The target is the protein component of bacterial ribonuclease P.

Target sequence: MLPREKRLSKSKDIKNILKNGKRVSMNGMSLYVLEGRGRIGFITTRGFKNAVCRNRARRRVRGAFESEKISLDNYDLLFVIRPEVSNLDFSEIQETVRGLISDVKNR

Starting binder sequence: MSARRRRRRNRYMLELINRMIDILEIEAEYGDPEIAASALEEFMRQLRHRLSPRDRRELRRARGNRDALLRVLYRLERRYRRRLRREA

Predicted complex (target, then binder):
């Protein structure tokens, strides 16, 4: 669980990372990365059935990310989560998170 | 134009299109239209300069209508994705 100051959630910060961040995508997720202060956000797009489904998708991707033990240090991260993620089991989400991190490092 | 320059341009176009799709698909969930406004205008300007007159007209007709704009962007995304596959 991330404390409030480690969450990337303010509208202006999300606008900034969407505009200026490095972007990679895989399996219904996009990852944006921008130099920052070690914050992370998880947001969903349109097309989920309801708020319960949206919240579940965020929790599963957050859990998968936390399982990877990645240090954020001087970067802000934003995961953009599409409804297709609901079709993945947890290990597939973990693999996707690993792949996104690897891809953005190679950019 | 060389194959390398053409591939770079097509990658750039696909990236602009995918960023715009992300922004538009987030807007309803986030509930803040200002998230979309300035980034979308800048990306649209960059995209329009590189599109055919027909595609520019289709984007113009979709102005102010998120679903219409997304339909145009999905079509463009498929076109540029196919171009990159052929040129691989």
């Amino acid at each position: 669980m991330l404390p409030r100051e480690k969450r990337l959630s303010k509208s202006k910060d999300i606008k900034n990372i969407l505009k200026n961040g490095k972007r990679v995508s895989m399996n219904g997720m996009s990852l944006y990365v921008l130099e920052g202060r070690g914050r992370i956000g998880f947001i969903t797009t349109r097309g989920f059935k309801n708020a319960v489904c949206r919240n579940r998708a965020r929790r599963r991707v957050r859990g998968a990310f936390e399982s990877e033990k990645i240090s954020l240090d001087n970067y802000d991260l934003l995961f953009v989560i599409r409804p297709e993620v609901s079709n993945l089991d947890f290990s597939e989400i973990q693999e996707t998170v690993r792949g996104l991190i690897s891809d953005v490092k190679n950019r | 134009m060389s194959a390398r320059r053409r591939r770079r341009r097509n990658r750039y176009m696909l990236e602009l299109i995918n960023r715009m799709i992300d922004i538009l698909e987030i807007e309803a969930e986030y509930g803040d239209p200002e998230i979309a406004a300035s980034a979308l205008e800048e990306f649209m300007r960059q995209l329009r300069h590189r599109l055919s007159p027909r595609d520019r007209r289709e984007l113009r007709r979709a102005r102010g209508n998120r679903d219409a704009l997304l339909r145009v962007l999905y079509r463009l995304e498929r076109r540029y994705r196919r171009r990159l596959r052929r040129e691989a």

Nothing here rests on measurement; every structure and every effect on binding is a computed prediction.

The first mutant has tyrosine in place of the binder's Arg19, and is predicted to bind far less avidly than the starting design. The arginine, on helix 1, hydrogen-bonds to the backbone of target Leu18 and Gly21 while lying against target Arg23. With tyrosine, the binder cannot be placed reliably on the target. A rigid ring with one hydroxyl probably cannot reproduce those backbone bonds, and the starting sequence remains the working design.

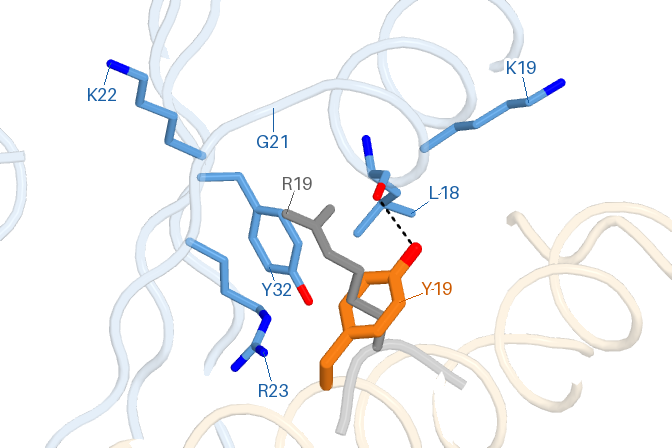
Tyrosine in place of binder Arg19, with the old side chain gray, the new one orange, and target residues, including Leu18, Gly21 and Arg23, blue. These views use one predicted model apiece and draw its polar contacts as dashes; the text goes by what most predictions agree on, which may be fewer bonds.

Asparagine in place of binder Glu25 is predicted to lower affinity. It keeps the contact with target Thr45 and the main-chain bond to target Arg46, even adding a hydrogen bond there. But the salt bridge to target Arg82 goes, as does the one from binder Asp22. A neutral amide seems a poor trade for that charge pairing, so Glu25 stays.

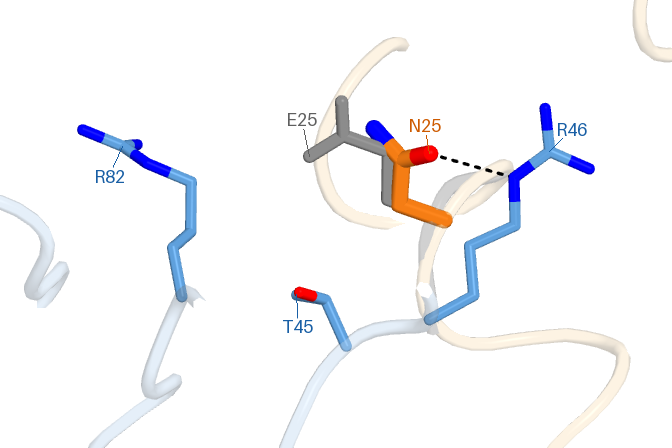
Asparagine in place of binder Glu25, beside target Thr45, Arg46 and Arg82.

With asparagine in place of binder Asp67, computed binding shows essentially no difference. On helix 4, a salt bridge to target Arg46 becomes a hydrogen bond, which suggests that this charge is dispensable. The swap is not kept.

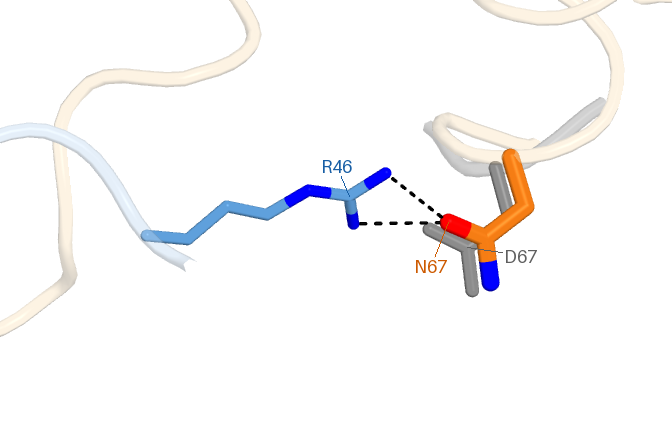
Asparagine in place of binder Asp67, with target Arg46.

With glutamine in place of binder Tyr30, the modelled grip tightens. The tyrosine, in the loop after helix 1, rests on target Ile14 and Ile43. Glutamine gives up the first but keeps the second, and hydrogen-bonds to the backbone of target Thr44. Binder Ile23 also settles against target Leu18. An amide that pairs with exposed backbone apparently suits this spot better than a ring, and this mutant becomes the working design.

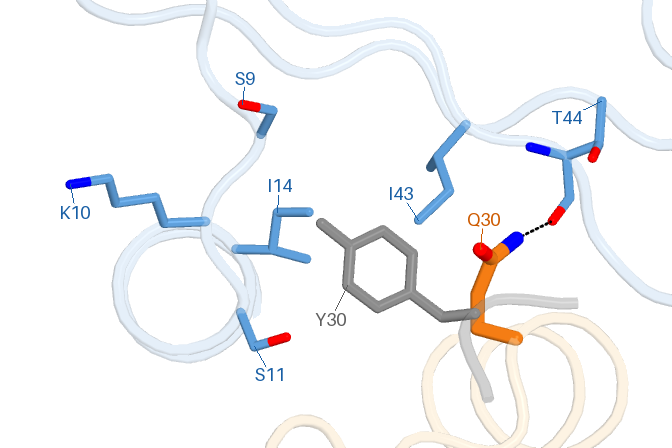
Glutamine in place of binder Tyr30, near target Ile14, Ile43 and Thr44.

A mutant with leucine in place of binder Gly31, aspartate in place of Glu34 and asparagine in place of Asp67 is expected to bind more avidly than the working design. Glycine had no lasting contact, whereas leucine reaches target Ser11 and Ile14. The other swaps remove salt bridges to target Lys15 and Arg46, while binder Glu27 gains one to target Arg54. New hydrophobic contact is a plausible source of the gain, though no swap is isolated. All three are carried forward.

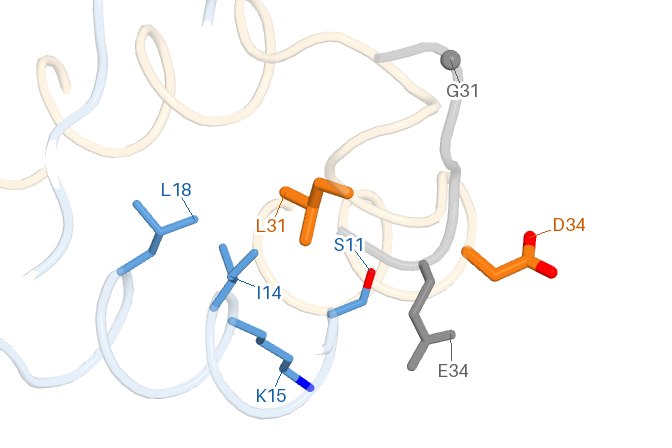
Leucine in place of binder Gly31 and aspartate in place of Glu34, with the old binder laid onto the new pose, near target Ser11, Ile14, Lys15 and Leu18.

Tyrosines in place of binder Glu29 and Leu31, with tryptophan in place of Phe43, are predicted to lower affinity sharply. Position 29 has no stable contact before or after. Tryptophan adds target Leu18 to the existing contact with target Lys19, but Tyr31 loses leucine's hold on target Ser11 and Ile14, and binder Arg19 loses its bond to the target Leu18 backbone. Either loss could matter, and the set is dropped.

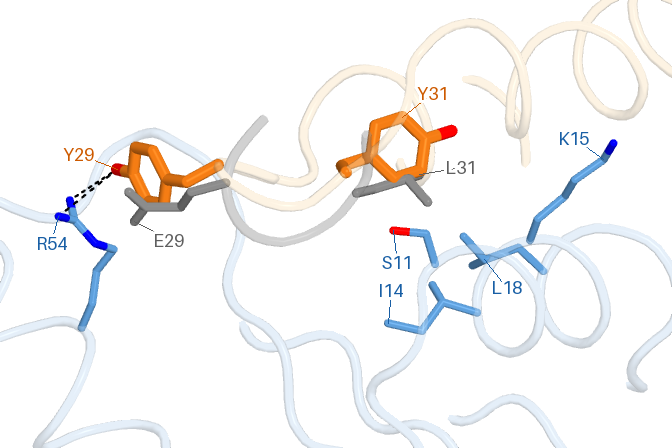
Tyrosines in place of binder Leu31 and Glu29, with target Ser11, Ile14, Leu18 and Arg54.

For aspartate in place of binder Glu15, glutamate in place of Arg19 and serine in place of Ala39, the computed consequence is a large loss. Glu15 had paired with target Arg107 and Ala39 had touched target Lys15; now no dependable binding arrangement emerges. Glutamate cannot donate arginine's hydrogen bonds to the target backbone, making position 19 the leading suspect, although the other swaps may contribute.

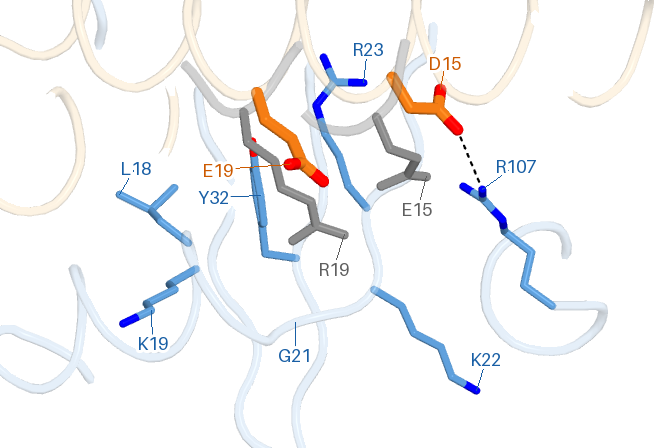
Glutamate in place of binder Arg19 and aspartate in place of Glu15, near target Leu18, Gly21, Arg23 and Arg107.

With serine in place of binder Arg19, glutamine in place of Glu25 and methionine in place of Arg66, the predicted grip loosens greatly. The complex is too uncertain for new contacts to be read. Methionine would remove a positive charge beside target Arg46, but serine is probably too short for Arg19's backbone bonds, and glutamine cannot form a salt bridge with target Arg82. The working design stands.

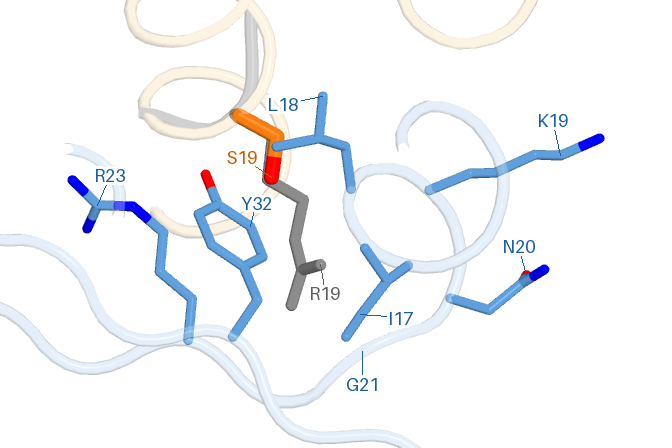
Serine in place of binder Arg19, near target Leu18, Gly21, Arg23 and Tyr32.

The mutant with leucine in place of binder Asn18 is expected to bind far less avidly. Asparagine lies against target Arg23, which leucine only grazes. The binder shifts, losing the main-chain bond from its Glu25 to target Arg46 and the salt bridge from its Glu27 to target Arg54. The cost seems to involve the whole shift, which the local contact does not explain.

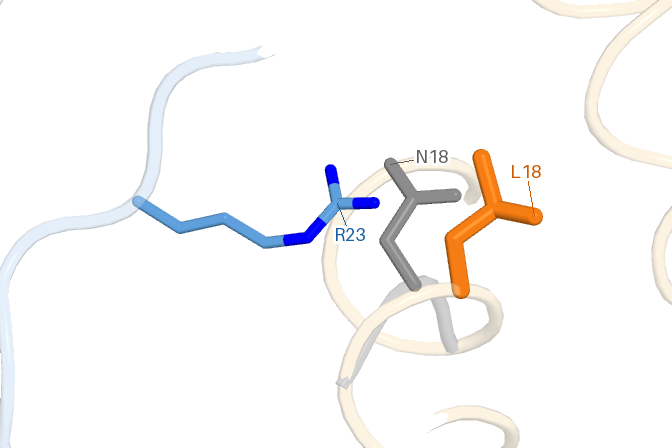
Leucine in place of binder Asn18, with target Arg23.

Tyrosine in place of binder Asn18, with aspartate in place of Glu29, is predicted to roughly preserve affinity. Tyrosine maintains the contact with target Arg23, perhaps because a flat ring, like an amide, can lie along an arginine. Position 29 remains unengaged. Neither swap is adopted.

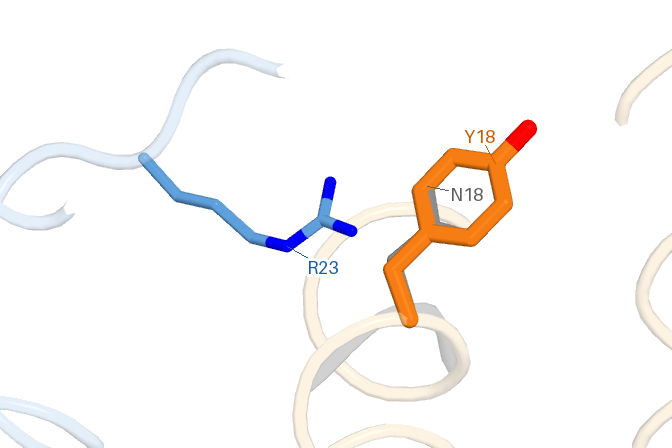
Tyrosine in place of binder Asn18, with target Arg23.

Serine in place of binder Glu42 makes little difference to computed binding. This helix 2 glutamate forms salt bridges with target Lys15 and Lys19, while serine hardly reaches the latter. Such pairings with flexible lysines may be worth little, or a new contact between binder Ala39 and target Lys19 may compensate. Glu42 stays.

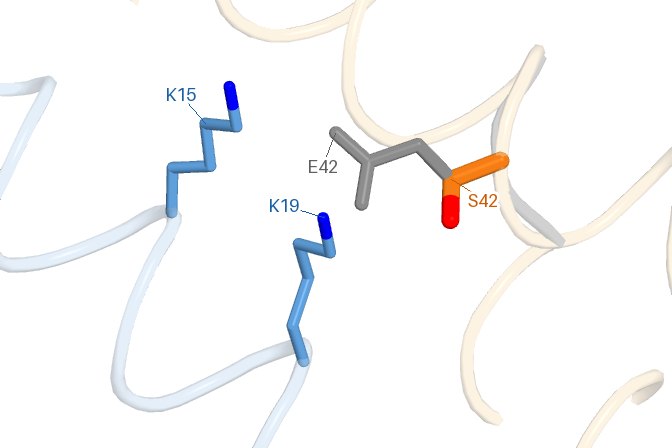
Serine in place of binder Glu42, near target Lys15 and Lys19.

With leucine in place of binder Asp22 and asparagines in place of Glu27 and Gln30, the modelled grip loosens severely. Leucine meets target Leu18, Tyr32 and Val80, but forfeits aspartate's salt bridges to target Arg23 and Arg82 and its hydrogen bond to target Tyr32. Both asparagines preserve the bonds to target Thr44, though position 27 loses its salt bridge to target Arg54. Losing Asp22's polar network is the likeliest cause, but it is not tested alone.

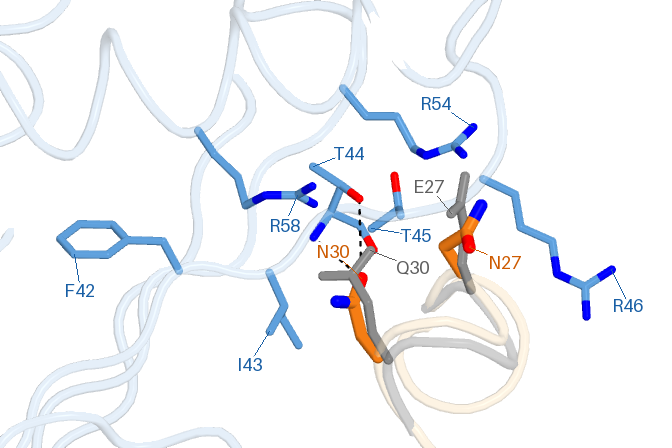
Asparagines in place of binder Gln30 and Glu27, near target Ile43, Thr44, Arg46 and Arg54.

A mutant with glutamate in place of binder Asn18, tryptophan in place of Arg19 and aspartate in place of Glu27 is predicted to bind much less avidly. Glu18 gains a salt bridge to target Arg23, and Asp27 retains the one to target Arg54. Tryptophan bonds to the backbone of target Leu18 but misses Gly21, and binder Leu31 comes away from target Ser11 and Ile14. The result fits a need for arginine's forked donor group at 19, without proving it.

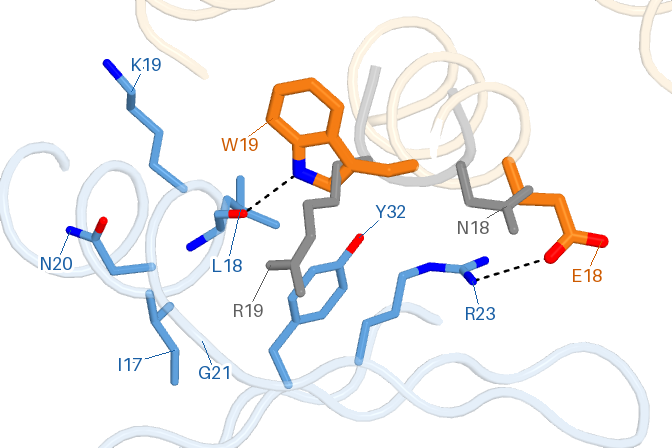
Tryptophan in place of binder Arg19 and glutamate in place of Asn18, near target Leu18, Gly21, Arg23 and Tyr32.

Proline in place of binder Glu27, with aspartate in place of Ile35, is predicted to enhance affinity. Proline stays against target Thr45 and Arg46, giving up the main-chain bond to target Thr44 and the salt bridge to target Arg54. Where isoleucine simply touched target Ser11 and Lys15, aspartate adds a hydrogen bond to the serine, a salt bridge to the lysine and a bond to the backbone of target Lys12. Proline may stiffen the loop while aspartate complements this basic target helix, but their shares cannot be separated. Both enter the working design.

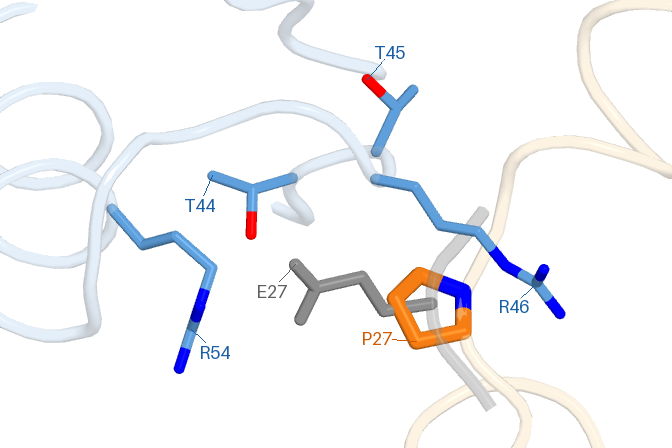
Proline in place of binder Glu27, beside target Thr44, Thr45, Arg46 and Arg54.

Glutamate in place of binder Ser38 brings no real change in computed binding. Serine already touches target Lys15 and hydrogen-bonds to target Lys19, and glutamate forms salt bridges with both. As at binder position 42, charge here seems to buy little, and Ser38 stays.

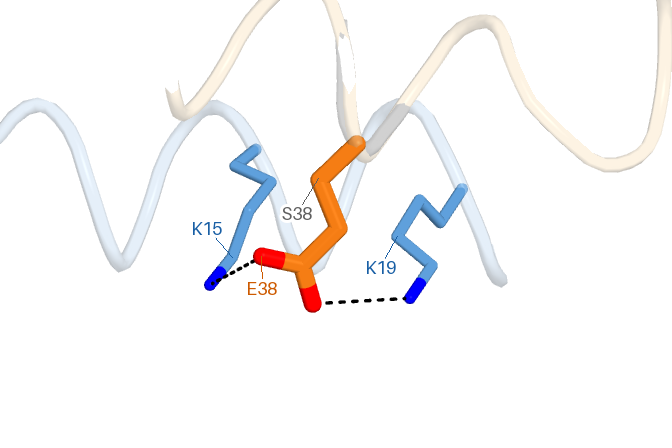
Glutamate in place of binder Ser38, near target Lys15 and Lys19.

With phenylalanine in place of binder Leu31, tryptophan in place of Asp32 and tyrosine in place of Arg66, the predicted grip loosens. Leucine by now sits against target Ile14, Lys15 and Leu18, and phenylalanine does likewise. Tryptophan keeps the contacts with target Ser11, and tyrosine replaces a like-charge encounter with target Arg46 by a hydrogen bond. Apart from a lost salt bridge between binder Glu15 and target Arg23, the contacts offer little explanation.

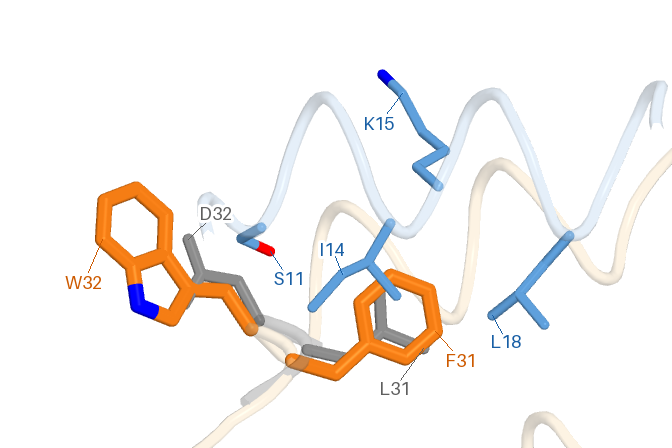
Phenylalanine in place of binder Leu31 and tryptophan in place of Asp32, near target Ser11, Ile14, Lys15 and Leu18.

The mutant with glutamine in place of binder Leu31 and tyrosine in place of Arg66 is expected to bind far less avidly than the working design. Tyr66 again bonds to target Arg46, but glutamine only brushes target Ser11 and Leu18. Since the previous mutant shares the tyrosine and suffers less, the lost hydrophobic contact at 31 probably explains the larger drop.

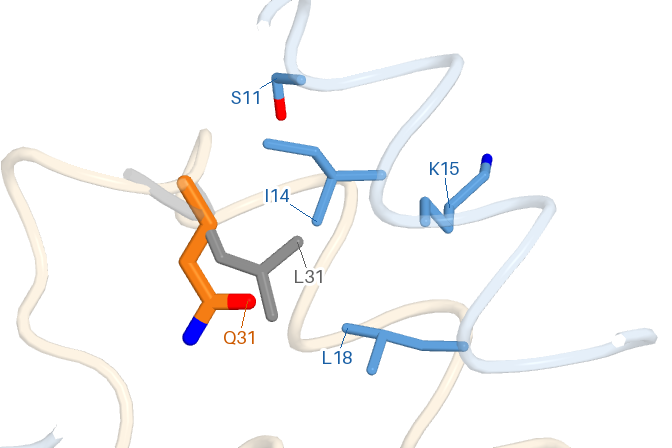
Glutamine in place of binder Leu31, near target Ser11, Ile14, Lys15 and Leu18.

Tryptophan in place of binder Glu25, lysine in place of Leu31 and asparagine in place of Asp35 are predicted to lower affinity steeply. No trustworthy docking results. The swaps remove the acids paired with target Arg82 and Lys15, and put a positive charge where leucine met target Ile14 and Leu18. Each could hurt, and none is kept.

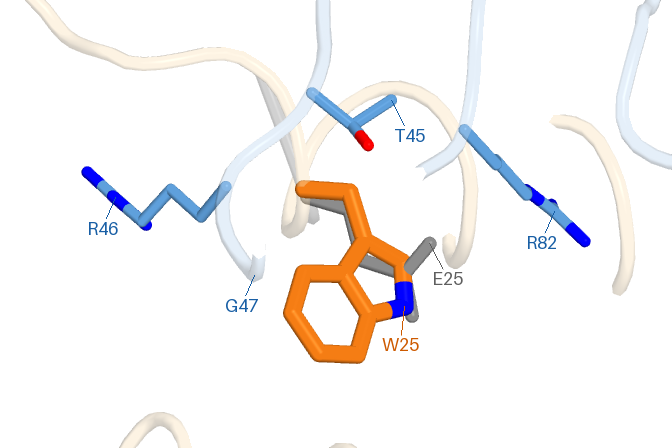
Tryptophan in place of binder Glu25, near target Thr45, Arg46 and Arg82.

The best design overall carries Pro27, Gln30, Leu31, Asp34, Asp35 and Asn67, and is predicted to bind far better than the start, with a confidently modelled interface.

Final binder sequence: MSARRRRRRNRYMLELINRMIDILEIPAEQLDPDDAASALEEFMRQLRHRLSPRDRRELRRARGNRNALLRVLYRLERRYRRRLRREA

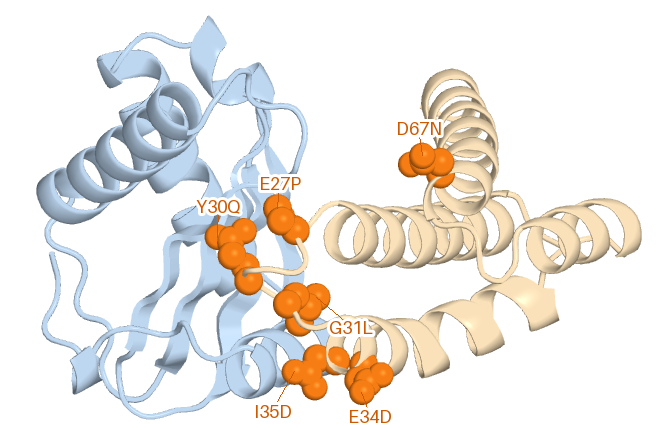
The whole final complex, with the target pale blue, the binder pale orange, and side chains that differ from the start as orange spheres.

The predictions favor a binder that meets this basic target with well-placed acids, backbone hydrogen bonds and a small hydrophobic patch. On helix 1, they favor arginine at 19 for the backbone of target Leu18 and Gly21, glutamate at 25 for target Arg82, and probably aspartate at 22 for target Arg23, Ser30 and Tyr32. In the loop, they favor glutamine at 30 for the target Thr44 backbone. Leucine at 31 appears to suit target Ile14 and Leu18, alongside the binder's unvaried Ile23 and Ile26, though its support comes from combined swaps. Proline at 27 and aspartate at 35 are favored as a pair, the latter engaging target Ser11, Lys12 and Lys15.

The predictions argue against replacing binder Arg19, removing the acid at 25 or putting leucine at 18 and, less directly, against a hydrophobic residue at 22 or a polar or aromatic one at 31. Salt bridges from binder positions 38, 42 and 67 change little, so the placement of an acid appears to matter more than the total negative charge.